Client: The target is the molybdopterin synthase sulfur carrier subunit from Gemmatimonadota: MLTSRLESAAIHVQLFARYADLLGAGSVELPAEGVATVGDVLARIRALPGGSDIGSGALVAVNLRQARPDQPVSPGDEVAVLPPLAGG

The starting binder is a nanobody: QVQLVESGGGLVQAGDSLRLACAASGITISDYAMGWFRQAPGKEREYIARISWSGIYTYYADSVKGRYTISRDNAKNTAYLQMNSLKPEDTANYYCAAKGRSGSTIYENSFKYWGQGTQVTVSS

The predicted pose of the binder on its target:
């Protein structure tokens, strides 16, 4: 049955630098159910084995623009999670 | 041909320690995250530890955290699991597995290569 939303769709997330090493993958595919915002993406990633080590300073870009936790995400968006750049 | 061969299992008493080794051939483990899983009779396989390809980050399941330590020696192409303060409930077949840098971490079966297992039996 097709509902009013894309079923079986997924949010594809690229992991960079130490986060890829930490999670053991350069990317993760999150089921779209229950993932409406950047904050939801971070919560799902932090729930993965080892993901609790991703600190509050993680940066998220959506379609090459830095995004805030309340920003919507959808299947097909280019989502990236990056560690913060240290100030000099 | 890729092989992961576990060794170091055996019969021990509660409170004892054991060190398992996972010797790899056909891959260079520095390119892989290495994991340990265990399966007790009649139970689902449990994901218990992982060490990142750089060796900087580790993961432990709550059931073993504080008692088990995963490590790697890339020069020997071998991963290790140090198991301390063993309990009868740690009795299981222990499997080493390797996961490449690509793919998704959301699925536990994304580990590409698996060993045949080594039995650990902990008597009370």
């Amino acid at each position: 049955m097709l509902t009013s939303r894309l079923e079986s769709a997924a949010i594809h997330v690229q992991l960079f630098a130490r986060y890829a090493d930490l999670l053991g993958a350069g990317s993760v595919e999150l089921p779209a159910e229950g993932v409406a915002t950047v904050g939801d993406v971070l919560a799902r990633i932090r729930a993965l084995p080892g993901g609790s080590d991703i600190g509050s300073g993680a940066l998220v870009a959506v379609n090459l623009r830095q995004a805030r936790p309340d920003q919507p995400v959808s299947p097909g968006d280019e989502v990236a999670v990056l560690p913060p750049l240290a100030g000099g | 041909q890729v092989q992961l061969v576990e060794s170091g299992g055996g019969l021990v008493q509660a409170g004892d320690s054991l060190r398992l080794a996972c010797a790899a051939s056909g891959i260079t483990i520095s390119d892989y995250a290495m994991g340990w899983f265990r399966q007790a009779p009649g139970k689902e396989r449990e994901y218990i530890a992982r060490i990142s390809w750089s060796g900087i980050y580790t993961y432990y399941a709550d059931s073993v955290k504080g008692r088990y330590t995963i490590s790697r020696d890339n020069a020997k192409n071998t991963a290790y699991l140090q198991m301390n303060s063993l309990k009868p409930e740690d009795t299981a077949n222990y499997y080493c597995a390797a996961k490449g840098r690509s793919g998704s971490t959301i699925y536990e079966n994304s580990f590409k290569y698996w060993g045949q297992g080594t039995q650990v039996t902990v008597s009370s």

How does it sit?

Consultant: Structures and outcomes here are all computed, not measured. Numbering runs sequentially along each chain, without an antibody scheme. The binder's CDR2 loop surrounds target Asp21, hydrogen bonding to it through Ser52, Trp53 and Ser54, with Tyr57 alongside. Binder Tyr47 and Tyr59 rest against target Pro49, while Arg101 in CDR3 makes a backbone hydrogen bond with target Gly26.

Client: Calling the best design so far the parent, does glutamine in place of Arg50 leave affinity intact?

Consultant: Yes, predicted affinity is intact, and the parent stays. This CDR2 arginine hydrogen bonds to the target backbone at Leu22 and Pro49. The shorter glutamine keeps only the Leu22 bond, so the other seems dispensable here.

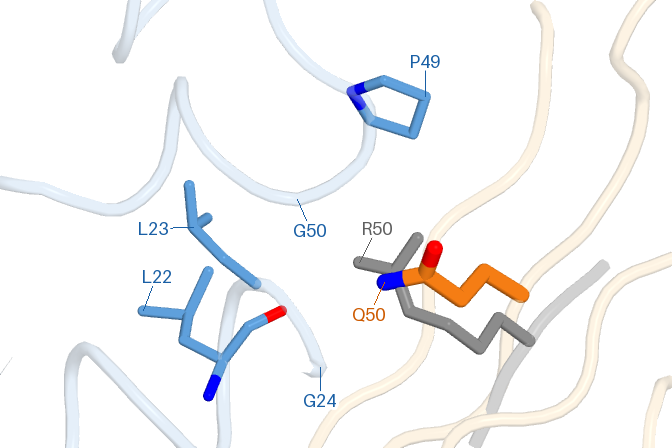
Glutamine (new side chain, orange) in place of Arg50 (old, gray), near target Leu22 and Pro49 (blue). These views use one predicted model apiece and draw its polar contacts as dashes; some don't hold up in repeat predictions, and the text doesn't count them.

Client: Good or bad for binding: glycine in place of Ser54, proline in place of Lys99 and tyrosine in place of Thr105?

Consultant: Very bad, by prediction. Ser54 bonds to target Asp21 in the parent, while the other two, in CDR3, only graze the target near Ala25. The candidate has no reliable placement, and no single edit can be blamed.

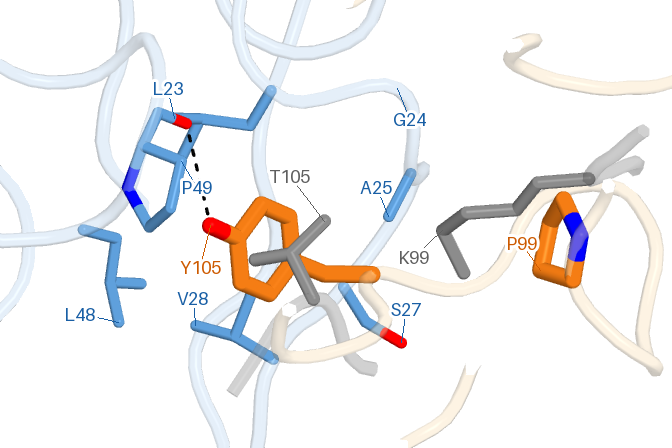
Tyrosine in place of Thr105 and proline in place of Lys99, near target Gly24, Ala25 and Ser27.

Client: Say whether lysine in place of Trp53 raises binding.

Consultant: It doesn't; it lowers predicted binding and leaves the pose uncertain. Tryptophan covers target Ala20, Asp21 and Gly24 and bonds to Asp21. Lysine could pair with that acid, but probably cannot replace the broad ring.

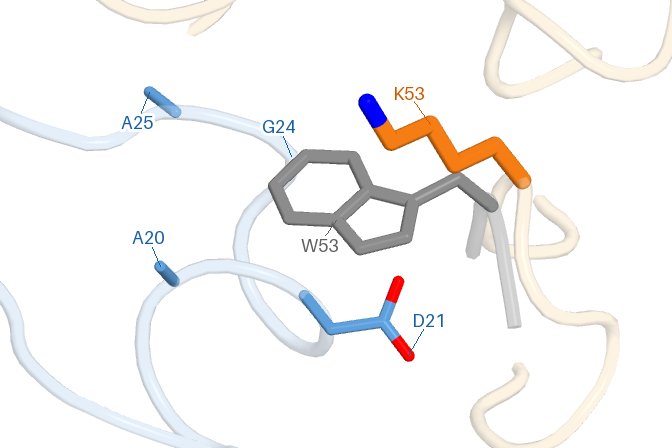
Lysine in place of Trp53, beside target Ala20, Asp21 and Gly24.

Client: Where does tyrosine in place of Ile106 stand relative to the parent?

Consultant: Ahead in predicted binding, so it becomes the parent. The CDR3 isoleucine only skims target Glu29 to Pro31. In a shifted pose, tyrosine lies against target Leu23 and Gly24 and bonds to the Asp21 backbone. Binder Tyr107 reaches target Pro49, while Tyr47 leaves it and Arg50 loses its backbone bonds. The ring's better seating may outweigh those losses.

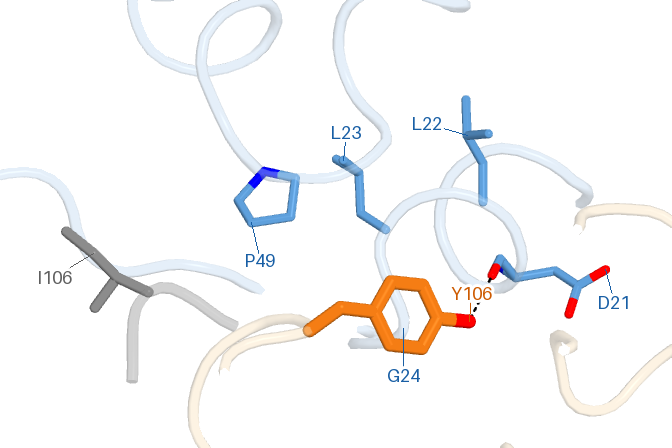
Tyrosine in place of Ile106, with the old binder laid onto the new pose, near target Asp21, Leu23 and Gly24.

Client: Would arginine in place of Ile56, proline in place of Ser102 and alanine in place of Phe111 change binding?

Consultant: Yes, it is predicted to be stronger, and all three carry forward. Position 56 brushes target Asp21 either way, and 111 has no lasting contact. Pro102 gains a backbone bond with target Gly26 that serine lacks. Proline may stiffen the loop, but no edit can be credited alone.

The pose moves again. Binder Tyr47 returns to target Pro49, and Arg50 engages target Leu22 and Leu23. Binder Lys99, Thr105 and Tyr106 give up contacts with target Gly24, Leu23 and Asp21, respectively.

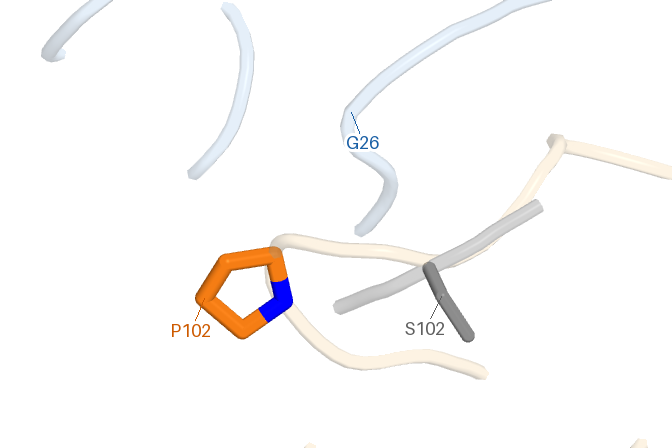
Proline in place of Ser102, with the old binder laid onto the new pose, beside target Gly26.

Client: Tell me whether glutamate in place of Tyr57 affects binding.

Consultant: It seems to: predicted binding weakens greatly, with no dependable pose. Tyrosine lies across target Arg18, Asp21 and Leu22. Glutamate might suit the arginine, but it removes the ring and brings negative charge near Asp21.

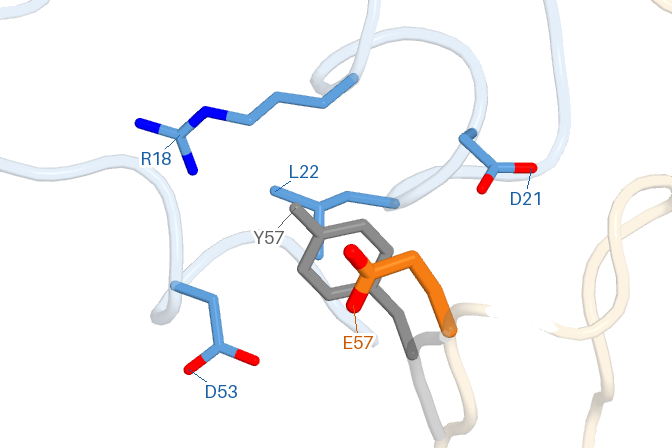
Glutamate in place of Tyr57, near target Arg18, Asp21 and Leu22.

Client: Does affinity survive isoleucine in place of Ser54, threonine in place of Tyr57 and histidine in place of Tyr59?

Consultant: No, predicted affinity drops steeply, and the placement is unresolved. These edits disturb the bonding to target Asp21 and the rings against target Leu22 and Pro49 all at once, so their shares cannot be separated.

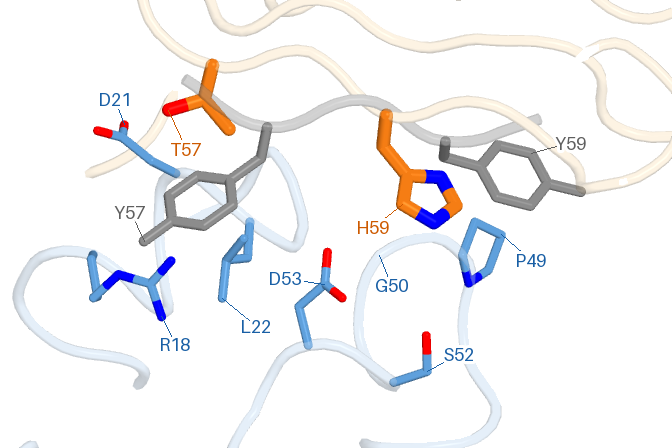
Threonine in place of Tyr57 and histidine in place of Tyr59, near target Arg18, Leu22 and Pro49.

Client: Good or bad: methionine in place of Tyr57?

Consultant: Very bad in the prediction, again without a trustworthy pose. Methionine is hydrophobic and uncharged, yet apparently a flexible chain cannot stand in for tyrosine over target Arg18 and Leu22.

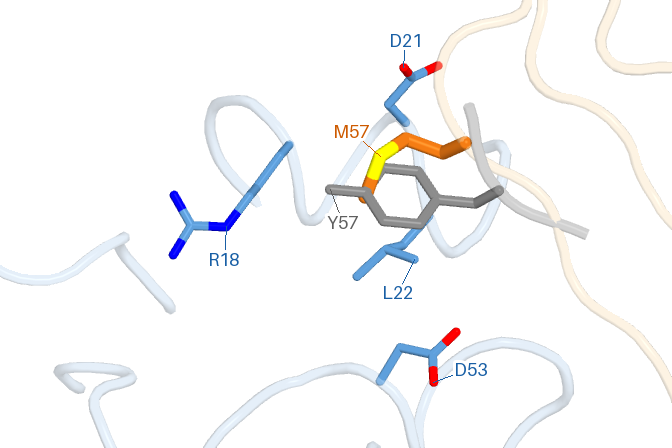
Methionine in place of Tyr57, near target Arg18, Asp21 and Leu22.

Client: Say whether isoleucine in place of Tyr106 raises binding.

Consultant: It doesn't; it lowers predicted binding sharply. In this parent, tyrosine sits against target Val28 and Leu48 and shares a backbone bond with Ser27. Isoleucine keeps Ser27 and Val28 and adds Leu23, Ala25 and Glu29, but misses Leu48. Binder Thr105 and Tyr107 gain contacts, while Glu108 leaves target Pro49. Fit may matter more than breadth of contact.

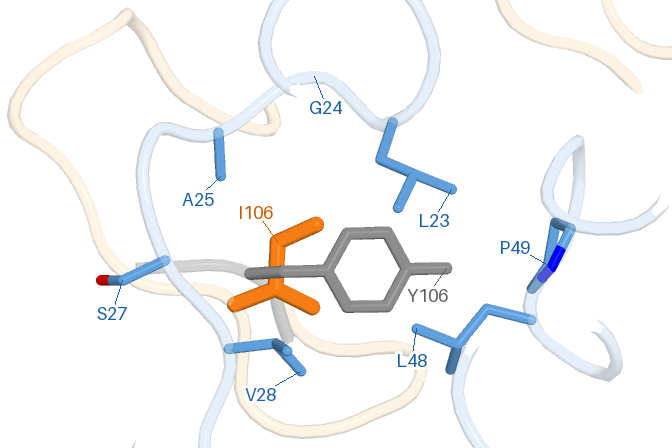
Isoleucine in place of Tyr106, among target Leu23, Val28 and Leu48.

Client: Where does glutamine in place of Tyr107 stand?

Consultant: Ahead of the parent in predicted binding, so it carries forward. Tyrosine only grazes target Glu29, and glutamine makes no consistent contact. The contacts don't explain the gain.

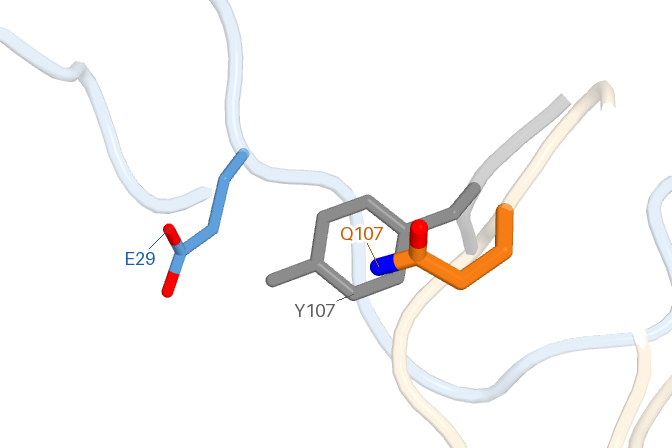
Glutamine in place of Tyr107, near target Glu29.

Client: Would isoleucine in place of Tyr57 make the binder bind any differently?

Consultant: Yes, far more weakly, by prediction, and the candidate has no settled position on the target. Isoleucine is hydrophobic but short and branched, so it probably cannot span target Arg18, Asp21 and Leu22 as the flat ring does.

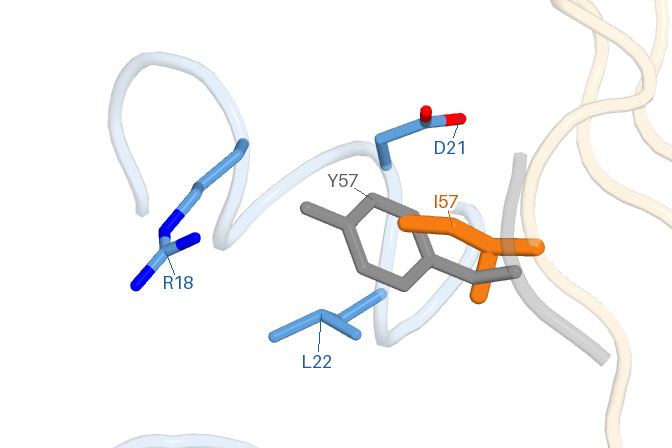
Isoleucine in place of Tyr57, near target Arg18, Asp21 and Leu22.

Client: Tell me whether serine in place of Arg101 affects binding.

Consultant: It doesn't appear to in the prediction, and the parent stays. Both residues merely skirt target Gly24 to Gly26, so arginine's length and charge seem to add little.

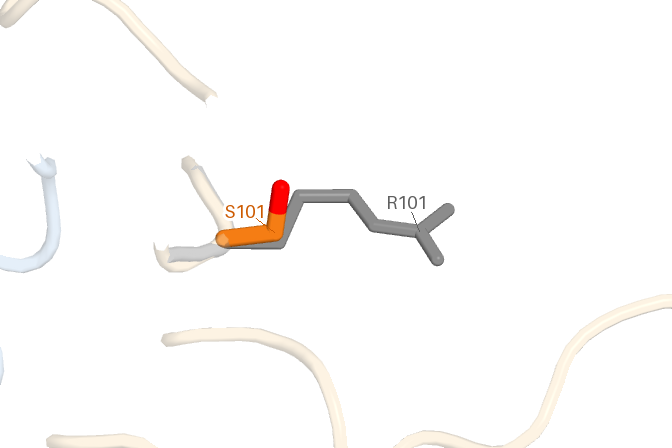
Serine in place of Arg101, with no target residue close enough to be drawn.

Client: Does methionine in place of Tyr106 leave affinity intact?

Consultant: No, predicted affinity drops. Methionine keeps tyrosine's contacts with target Ser27, Val28 and Leu48 and adds Leu23, while binder Thr105 gains Val28. Reaching Leu48 is evidently not enough, and a flat, rigid ring may fill the space better.

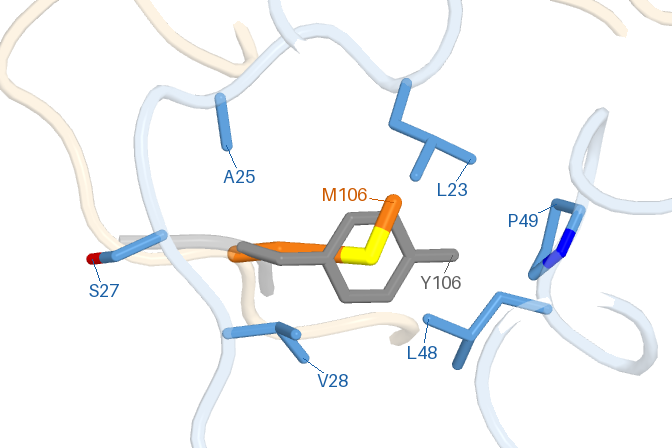
Methionine in place of Tyr106, among target Leu23, Val28 and Leu48.

Client: Good or bad: serine in place of Tyr59?

Consultant: Very bad for predicted binding. Tyrosine covers target Pro49 and Gly50, which serine cannot reach. Binder Tyr47 and Arg50 also lose their hold on Pro49, and Arg50 leaves target Leu23. New contacts from binder Ser104 and Tyr106 don't compensate. Aromatic rings stack well against proline, and this one probably steadies the whole patch.

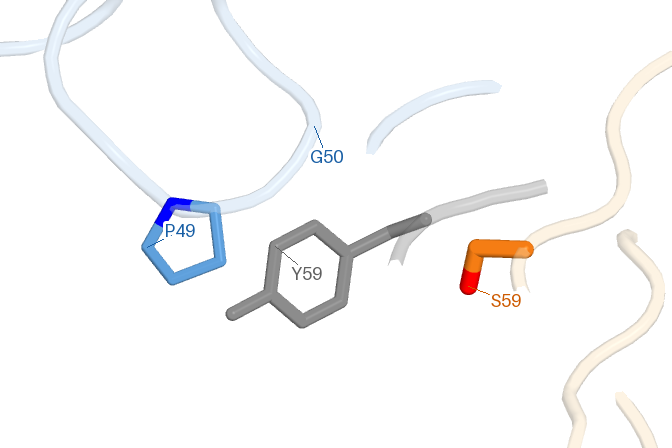
Serine in place of Tyr59, beside target Pro49 and Gly50.

Client: Say whether phenylalanine in place of Tyr106 raises binding.

Consultant: It doesn't; predicted binding is flat, and tyrosine stays. Phenylalanine keeps target Ser27, Val28 and Leu48 and also meets Leu23 and Pro49. Together with isoleucine and methionine, this suggests that the ring matters and the hydroxyl is optional.

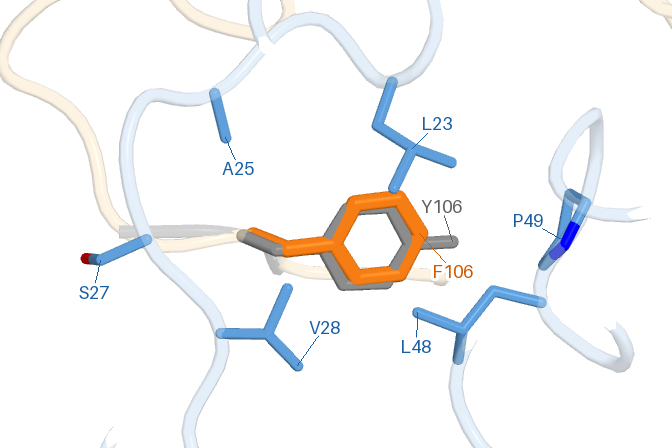
Phenylalanine in place of Tyr106, among target Leu23, Val28 and Leu48.

Client: Where does isoleucine in place of Thr105 stand?

Consultant: Level with the parent in predicted binding, so it isn't kept. Threonine hydrogen bonds to target Ser27, whereas isoleucine only brushes that area, and binder Tyr106 picks up target Ala25. The bond seems expendable when the replacement is similarly branched.

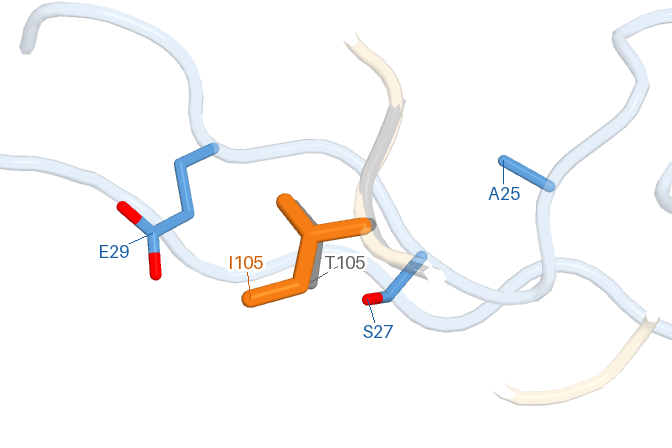
Isoleucine in place of Thr105, near target Ala25, Ser27 and Glu29.

Client: Would phenylalanine in place of Thr105 bind any differently?

Consultant: Yes, far more weakly, by prediction. The ring trades threonine's hydrogen bond for packing against target His12 and Ser27, and binder Pro102 loses its backbone bond with target Gly26. Since isoleucine is tolerated, bulk that displaces the loop is the likelier cause.

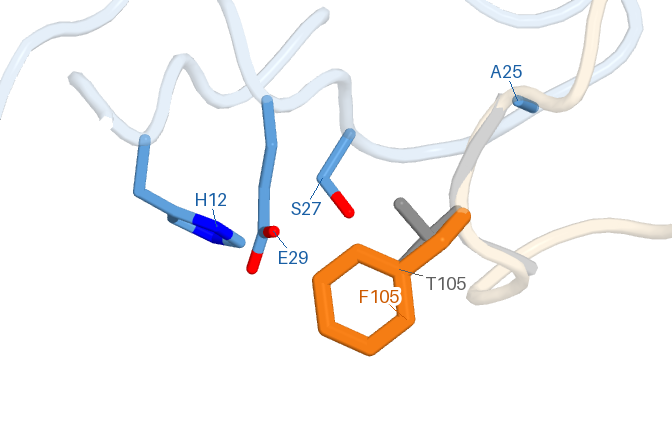
Phenylalanine in place of Thr105, near target His12 and Ser27.

Client: Tell me whether serine in place of Tyr57 affects binding.

Consultant: It seems to: predicted binding weakens greatly. Serine keeps target Leu22 but loses Arg18 and Asp21. Binder Trp53 and Ser54 lose their backbone bonds to Asp21, and Trp53 leaves target Ala25, despite added packing from binder Thr105 and Tyr106. Tyrosine probably braces CDR2 around the aspartate.

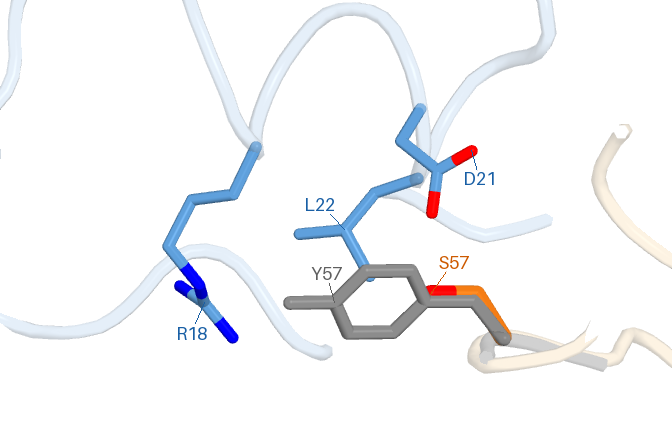
Serine in place of Tyr57, near target Arg18, Asp21 and Leu22.

Client: Which design is best overall?

Consultant: The one carrying Arg56, Pro102, Tyr106, Gln107 and Ala111. Its predicted binding is far better than the start's, with a confidently modelled interface: QVQLVESGGGLVQAGDSLRLACAASGITISDYAMGWFRQAPGKEREYIARISWSGRYTYYADSVKGRYTISRDNAKNTAYLQMNSLKPEDTANYYCAAKGRPGSTYQENSAKYWGQGTQVTVSS

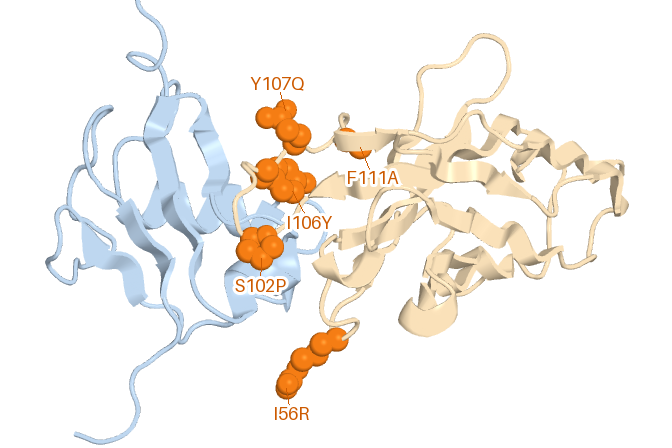
The whole final complex, target pale blue and binder pale orange, with side chains that differ from the start as orange spheres.

Client: What does this target want from a binder?

Consultant: The predictions favor hydrogen bonds around target Asp21, supplied by binder Ser52, Trp53 and Ser54, with aromatic rings nearby. They favor tryptophan over lysine at binder position 53, Tyr57 across target Arg18 and Leu22, and Tyr59 against target Pro49. In CDR3, they favor backbone pairing with target Gly26 and Ser27, a compact residue at 105, and tyrosine or phenylalanine at 106 against target Val28 and Leu48. Binder positions 50 and 101 tolerate the smaller polar residues tried, and glutamine is preferred to tyrosine at 107. They disfavor a bulky ring at 105, and trading the rings at 53, 57, 59 or 106 for non-aromatic side chains, even hydrophobic ones at 57 and 106.